# Swapping side chains on a minibinder for a TetR-type protein

A lone arginine on a loop stood out in the otherwise helical site on the target, a bacterial HTH tetR-type domain-containing protein. The binder was a 64-residue minibinder. All structures and binding effects here were inferred by computation, not observed.

Target sequence: MARVGMRKEIVEAAFEQFHARGYNAAGVKDITDAAGVPKGSFYNHFPSKEALAVVALDRYGETVRMRDLTDRSVEPLARLRAHFEFLRDETVRHGFARGCMLGNFSAEIADHSETLRTAVREGFAQWSALITGVLDEARRAGDLRPGLDPEATAVFVLSAWEGTLVRARAERSGEAFDAFFSLVFGTLLA

Starting binder: MGLFFSPDMSSEDRKRYLELLREVVKNPDKMDKEEVKKAIKEFLPKVSEKNKEILKFLLDIVES

Structure prediction before any mutation:
Amino acid sequence: MARVGMRKEIVEAAFEQFHARGYNAAGVKDITDAAGVPKGSFYNHFPSKEALAVVALDRYGETVRMRDLTDRSVEPLARLRAHFEFLRDETVRHGFARGCMLGNFSAEIADHSETLRTAVREGFAQWSALITGVLDEARRAGDLRPGLDPEATAVFVLSAWEGTLVRARAERSGEAFDAFFSLVFGTLLA
Amino acid sequence: MGLFFSPDMSSEDRKRYLELLREVVKNPDKMDKEEVKKAIKEFLPKVSEKNKEILKFLLDIVES
């Protein structure tokens, strides 16, 4: 009972610490202190910080609200736009800090952990596949620019989003978001 | 839990899940609907309750 309850707190604290500070700067002690649990209890739940980071990425995925991309009651391009508008608003709420945990881990640790590289790759694959589905819906409805390959376009749009976050974070401003929305929805997909 | 993974899903199962997702969204008209339904049933107990909407999305795609 106590160990089950402690696991959830450890995951929530890890997600927060990794998102705010990155992988290397967030130590096991930092995580257990934030969770309000003894450091010794960590290894009862997770064999390593690396294993915890995989679970924290799963938790991060919930905050991205990818399931909103599956809501076919909303027209496809509006649905996709709303998805990225939500993510922009979350970035602004954090004062342009933190970025995307997938992109952050890719830059920080992918060369040093095969486990985390695989987890990040799989996260991007799932996300881009959902975007592909939305773009294919738009294409079938006649709303997508003719000649676009939905899968390649989804990969590009998600990559552009990650680059947008990198810029917004450095500039502490929304100008990169304005460019993203204008060019993606006003030019590329139109 | 999250949309990326389920704690009960092996590395091989994650690969198969992602391949299914990609194939269905890319080429829905080329999918054998009964084979997709069978795969979805296999994954239902392996994904978190909140992530079952992705499996419904795949089913909706192949059935529309």

Each candidate was built from and compared with the baseline, the best design up to that point.

1. The first candidate was L3M+K26M+E53K+I54E. Binder Leu3 and Glu53 had only grazed the target, while Lys26 formed a salt bridge with target Glu151 and Ile54 rested on target Leu130. Grafting these swaps onto the baseline greatly loosened its predicted grip. No reliable pose emerged. Removing a charge pair and putting an acid beside a leucine could both have contributed.

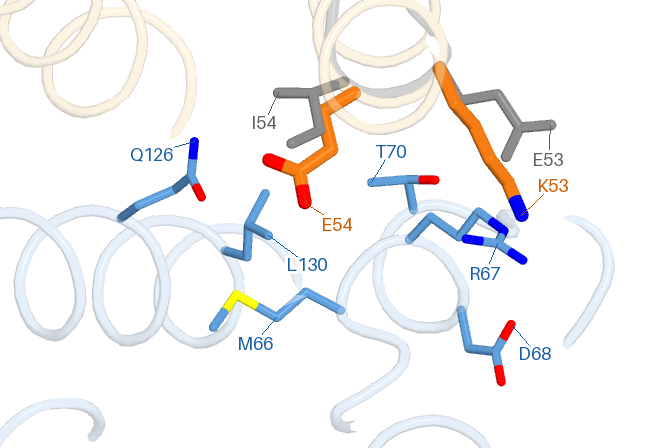
I54E and E53K overlaid on the earlier pose near target Arg67 and Leu130, with old side chains gray, new ones orange and target residues blue. Here and below, any dashes link polar atoms that lie close in one sampled model; the text counts only contacts that most of the models share.

2. Next came F4Q+F5M+R14M+I61P. Binder Phe4 had lain against target Met66 and Gly123, Phe5 and Arg14 met target Glu122, and Ile61 brushed the loop arginine, target Arg72. The computed verdict was strongly destabilizing for binding. The binder shifted, Gln4 moved to target Asp58, and Met14 lacked Arg14's salt bridge. Proline may also have strained helix 3.

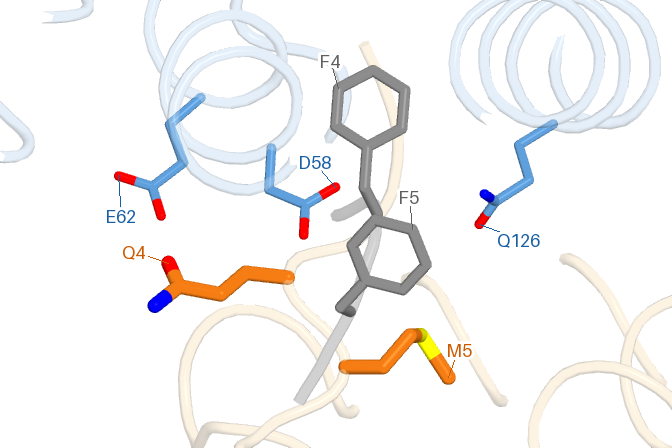
F4Q and F5M near target Asp58, Glu62 and Gln126, with the old binder overlaid on the new pose.

3. L3W enlarged a binder loop residue that skimmed target Asp58, Gly61 and Gln126. Swapping it in left predicted binding about equal, and it was not kept. Trp3 reached target Leu57, Met66, Leu102 and Trp127, among others, but binder Phe4 lost Met66, perhaps offsetting the gain.

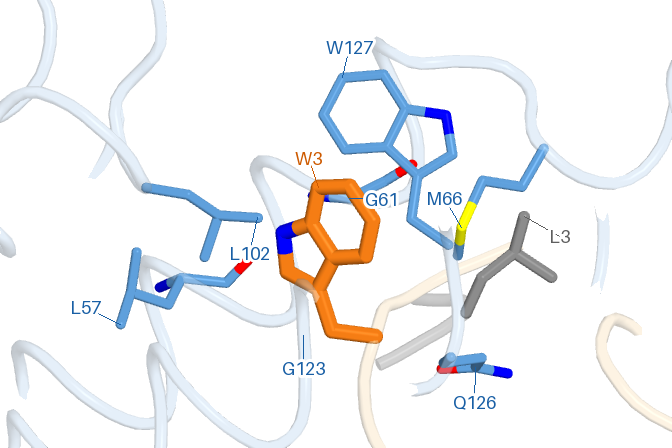
L3W among target Leu57, Met66, Leu102 and Trp127.

4. F4N+K26N+E53D+F57N changed three positions already tried, plus binder Phe57, which sat in helix 3 against target Thr70, Arg72, Leu130 and Gly133. The model suggested that this severely hindered recognition. The binder could not be placed with confidence, plausibly because small polar groups had replaced two rings and a salt-bridging lysine.

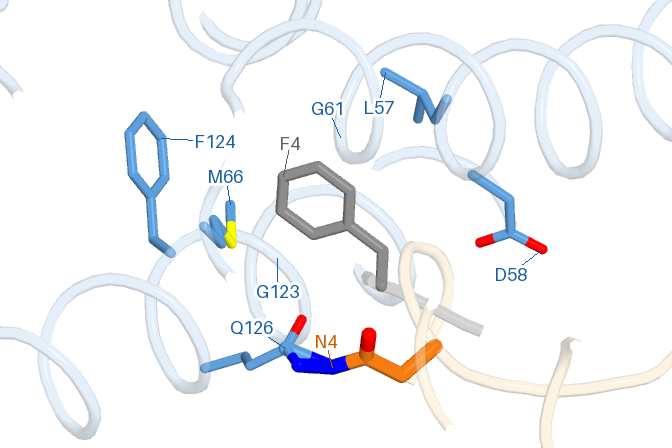
F4N near target Met66, Gly123 and Gln126.

5. L18A+K50E+F57M+D60E again replaced binder Phe57. Leu18 had covered target Glu122, Ala125 and Gln126, Lys50 had no steady partner, and Asp60 made a backbone hydrogen bond to target Arg72. The modelled grip became far looser. No dependable pose remained, possibly because packing was reduced on two helices at once.

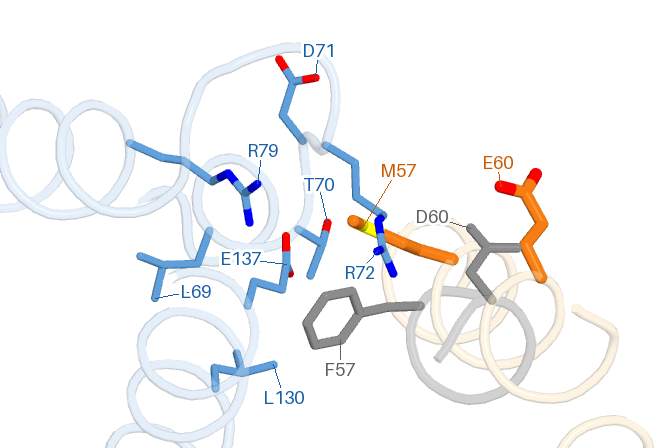
F57M and D60E near target Thr70, Arg72 and Leu130.

6. V25T altered a binder helix 1 residue nestled against target Ala129, Thr132 and Gly133. The swap was predicted to stabilize binding, and it entered the baseline. Thr25 kept that packing and hydrogen-bonded to the backbone of target Ala129. Threonine is shaped much like valine, so it probably added the bond without crowding, although binder Asp60 lost its bond to target Arg72.

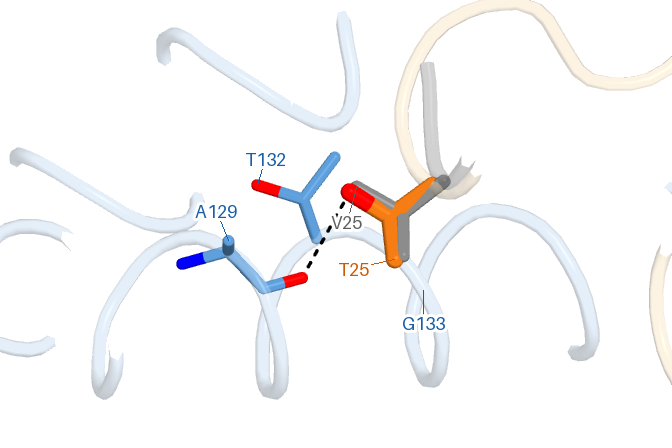
V25T against target Ala129, Thr132 and Gly133.

7. F4M replaced the binder loop ring, which now lay on target Gly61, Met66 and Gly123. Swapping it in gave an equally good binder by prediction, so Phe4 stayed. Met4 retained a backbone hydrogen bond to target Asp58 but lost the packing, suggesting that those contacts contributed little.

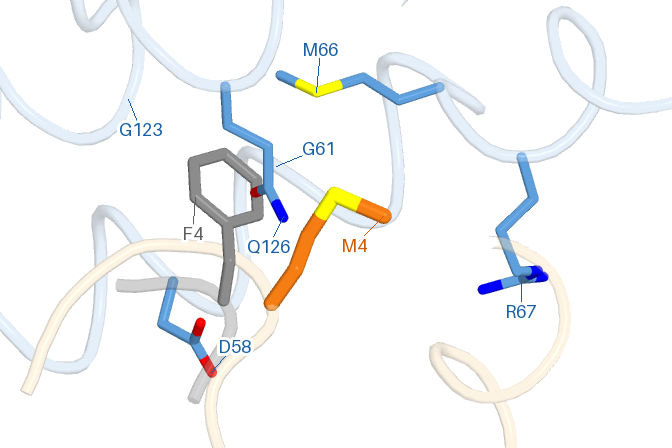
F4M near target Asp58, Gly61 and Met66.

8. F57I changed only the binder ring spanning target Thr70, Arg72, Leu130 and Gly133. The model indicated much poorer recognition. Of those partners, Ile57 kept only Thr70. A short, branched side chain apparently could not cover the same surface as a flat ring.

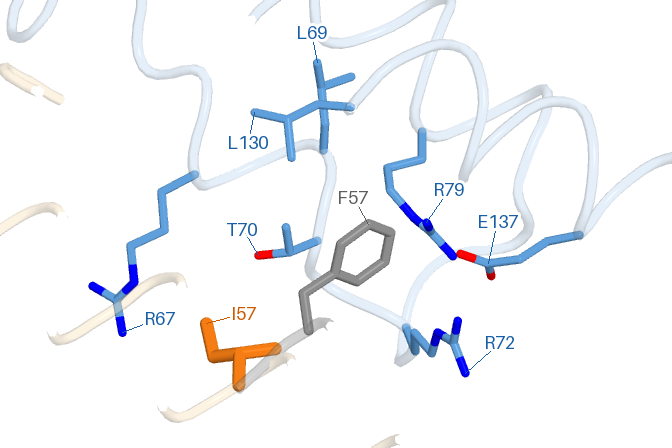
F57I near target Thr70, Arg72 and Leu130.

9. L21M+T25W+D29W+F57W introduced three tryptophans. Binder Leu21 had touched target Gln126 and Ala129, Thr25 bonded to Ala129, Asp29 paired with target Arg140, and Phe57 lay beside target Gly133. Grafting on this set sharply loosened the predicted grip. No trustworthy pose was found. Crowding seemed likely, but no single swap could be blamed.

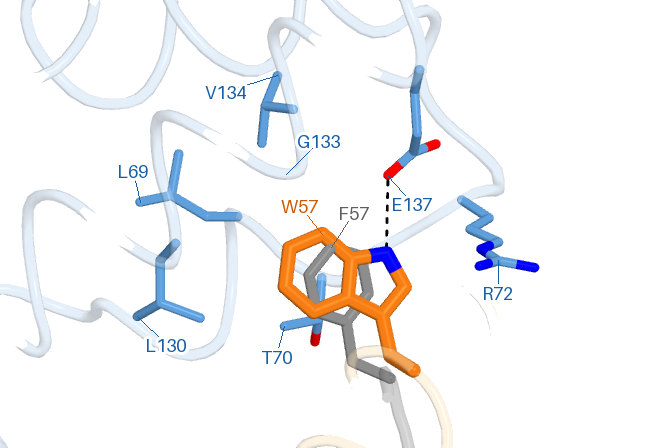
F57W near target Arg72, Leu130 and Gly133.

10. In F4L+Y17N+L18W+F57L, binder Phe4 and Phe57 both became leucine, the former beside target Met66 and the latter beside target Arg72. Tyr17 had grazed target Gln126, and Leu18 leaned on target Glu122 and Gln126. The computed effect on binding was heavily destabilizing. The pose was unresolved, perhaps reflecting the lost ring at 57 or the added bulk at 18.

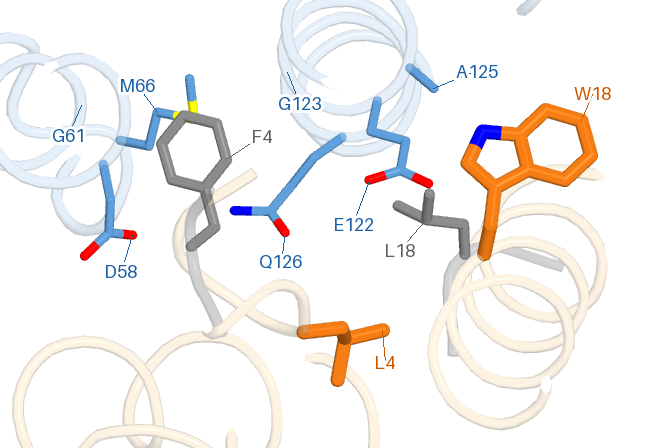
F4L and L18W overlaid on the earlier pose near target Met66, Glu122 and Gln126.

11. The next candidate was M1D+K50M+F57Y+S64D. Binder Met1 had no steady contact, Lys50 now paired with target Asp58, Phe57 occupied its usual patch, and Ser64 brushed target Arg72. These swaps made a stronger predicted binder, and all four joined the baseline. Tyr57 kept most of the ring's packing and hydrogen-bonded to target Glu137 and the Gly133 backbone. Asp64 formed a salt bridge with target Arg72, whereas Asp1 and Met50 made little or no contact. Binder Pro28 also met target Asp136, and Asn51 bonded to target Gln126. The new polar links probably helped, though no swap was tested alone.

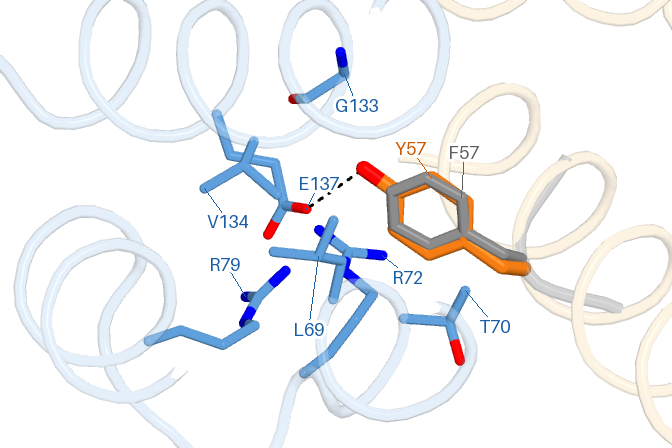
F57Y near target Arg72, Gly133 and Glu137.

12. F4T+L21F+I61T+D64I followed. Binder Phe4 had contacted target Asp58, Gly61 and Met66, Leu21 touched target Gln126 and Ala129, and Ile61 and Asp64 held target Arg72. The model suggested that recognition suffered badly. Thr4 kept only Asp58, Phe21 added target Leu130, and Thr61 hydrogen-bonded to Arg72. However, the salt bridge at 64 and Asp60's bond both vanished, so a looser hold on the target loop may have contributed.

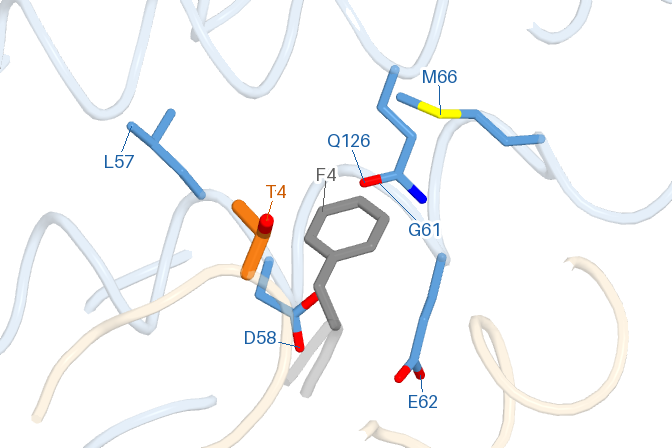
F4T near target Asp58, Gly61 and Met66.

13. L3R put a positive charge where binder Leu3 had skimmed target Arg7, Val55 and Asp58. The predicted grip was essentially unchanged, and the swap was dropped. Arg3 leaned on Asp58 without forming a salt bridge, consistent with a tolerant edge position.

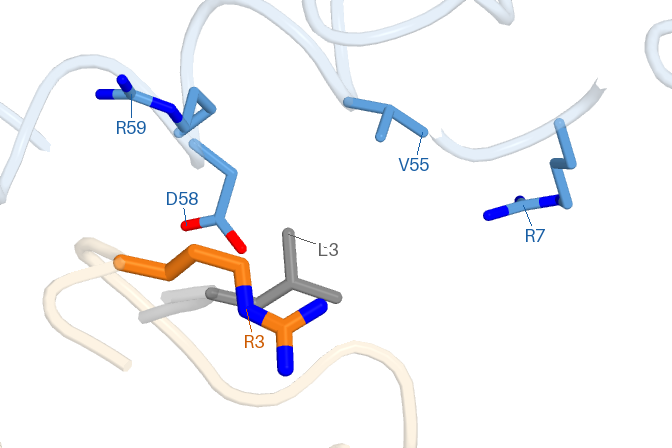
L3R near target Arg7, Val55 and Asp58.

14. Y57L replaced the binder tyrosine that lay along target Thr70 and Arg72 and bonded to target Gly133 and Glu137. The computed verdict was a large destabilization of binding. Leu57 merely grazed target Arg72 and Leu130, and binder Thr25, Pro28 and Asp60 lost contacts too. The ring seemed to seat its neighbors as well as itself.

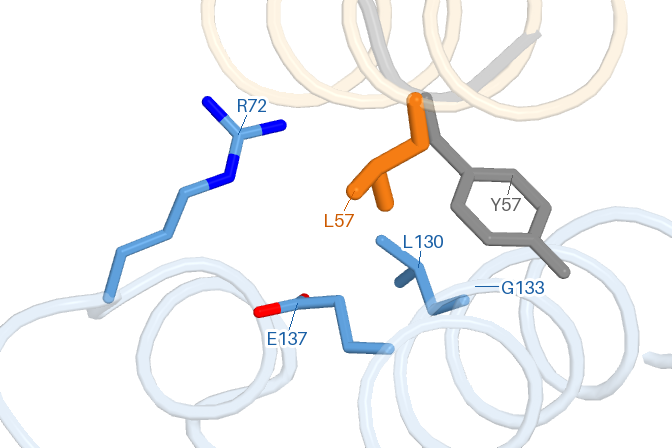
Y57L near target Arg72, Gly133 and Glu137, with the old binder overlaid on the new pose.

15. F4M was tried on the newer baseline, where binder Phe4 touched target Asp58, Gly61 and Met66. Swapping it in left predicted affinity about level, and Phe4 remained. Met4 settled against target Asp58 and Gln126, again suggesting that the ring was dispensable.

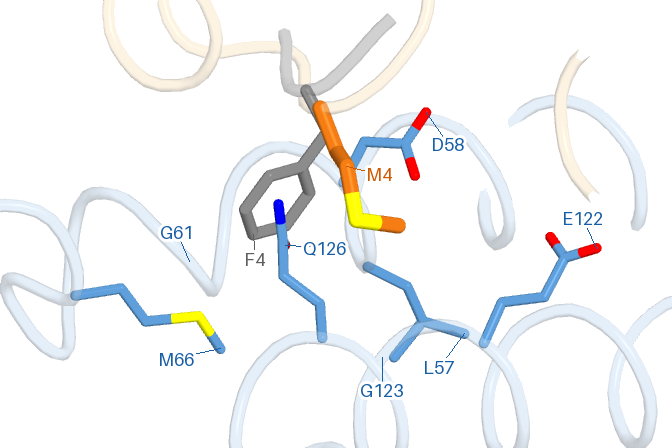
F4M near target Asp58, Met66 and Gln126.

16. E49D shortened a binder helix 3 acid that had no steady target partner. The model suggested no real effect on recognition, and the baseline stood. Asp49 also stayed clear of the target. Binder Asp64 gained a salt bridge with target Arg140, without evident benefit.

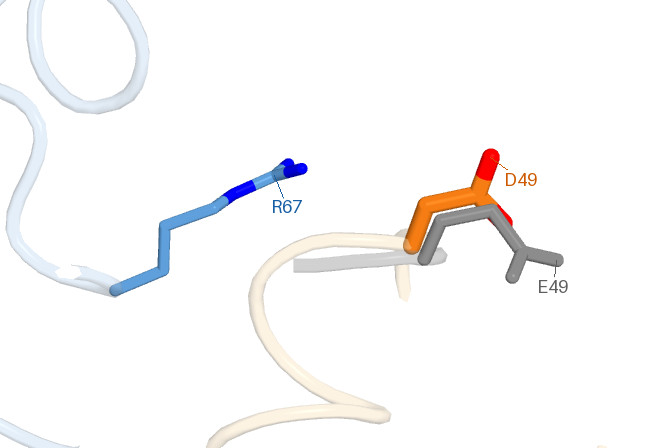
E49D shown with target Arg67.

17. F4Y+E53R+Y57N+D64T changed binder Phe4 beside target Met66, Tyr57 beside target Gly133, and the acids Glu53 and Asp64, paired with target Arg67 and Arg72 respectively. Grafting these on left a far looser modelled grip. Tyr4 touched target Asp58 and Gln126, Asn57 reached only target Thr70, and both salt bridges disappeared. Losing the ring was a likely cause, and Arg53 may also have repelled Arg67.

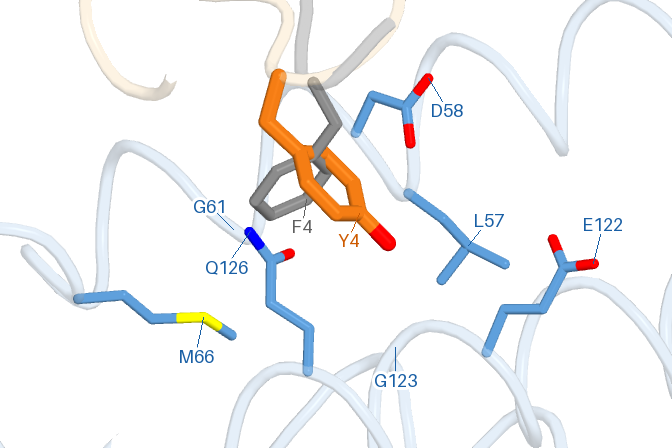
F4Y near target Asp58, Met66 and Gln126.

18. E53D shortened the binder acid paired with target Arg67. The swap was computed to be neutral for binding and was not adopted. Asp53 preserved the salt bridge, so either length apparently served.

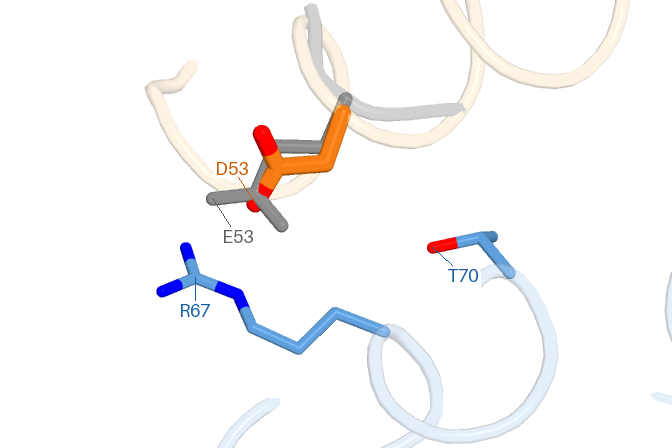
E53D near target Arg67 and Thr70.

The best design was candidate 11, carrying M1D+V25T+K50M+F57Y+S64D. It was predicted to bind far better than the starting binder, with a confidently modelled interface.

Final binder: DGLFFSPDMSSEDRKRYLELLREVTKNPDKMDKEEVKKAIKEFLPKVSEMNKEILKYLLDIVED

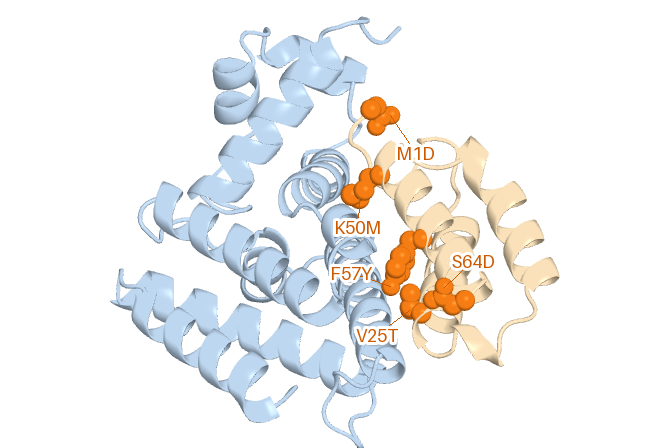
The final complex, with the target pale blue, the binder pale orange and side chains differing from the start as orange spheres.

For this target, the predictions favored an aromatic ring at binder position 57, between target Arg72 and Gly133. The best design used tyrosine, whose hydroxyl could reach Gly133 and Glu137. At binder position 25 they favored threonine, which combined compact packing with a bond to the target Ala129 backbone.

Supporting contacts, mostly not tested singly, were nonpolar binder Leu18, Leu21 and Ile54 along the target helix from Glu122 to Leu130, and a rim of complementary charges. Binder Arg14 met target Glu122, Arg22 and Lys26 met target Glu151, and acids at 53 and 64 met target Arg67 and Arg72. Binder positions 3, 4 and 49 tolerated the single swaps tried.

The predictions argued most clearly against leucine or isoleucine at 57. Less certainly, they disfavored crowding helix 1 with tryptophans or removing the charge pairs.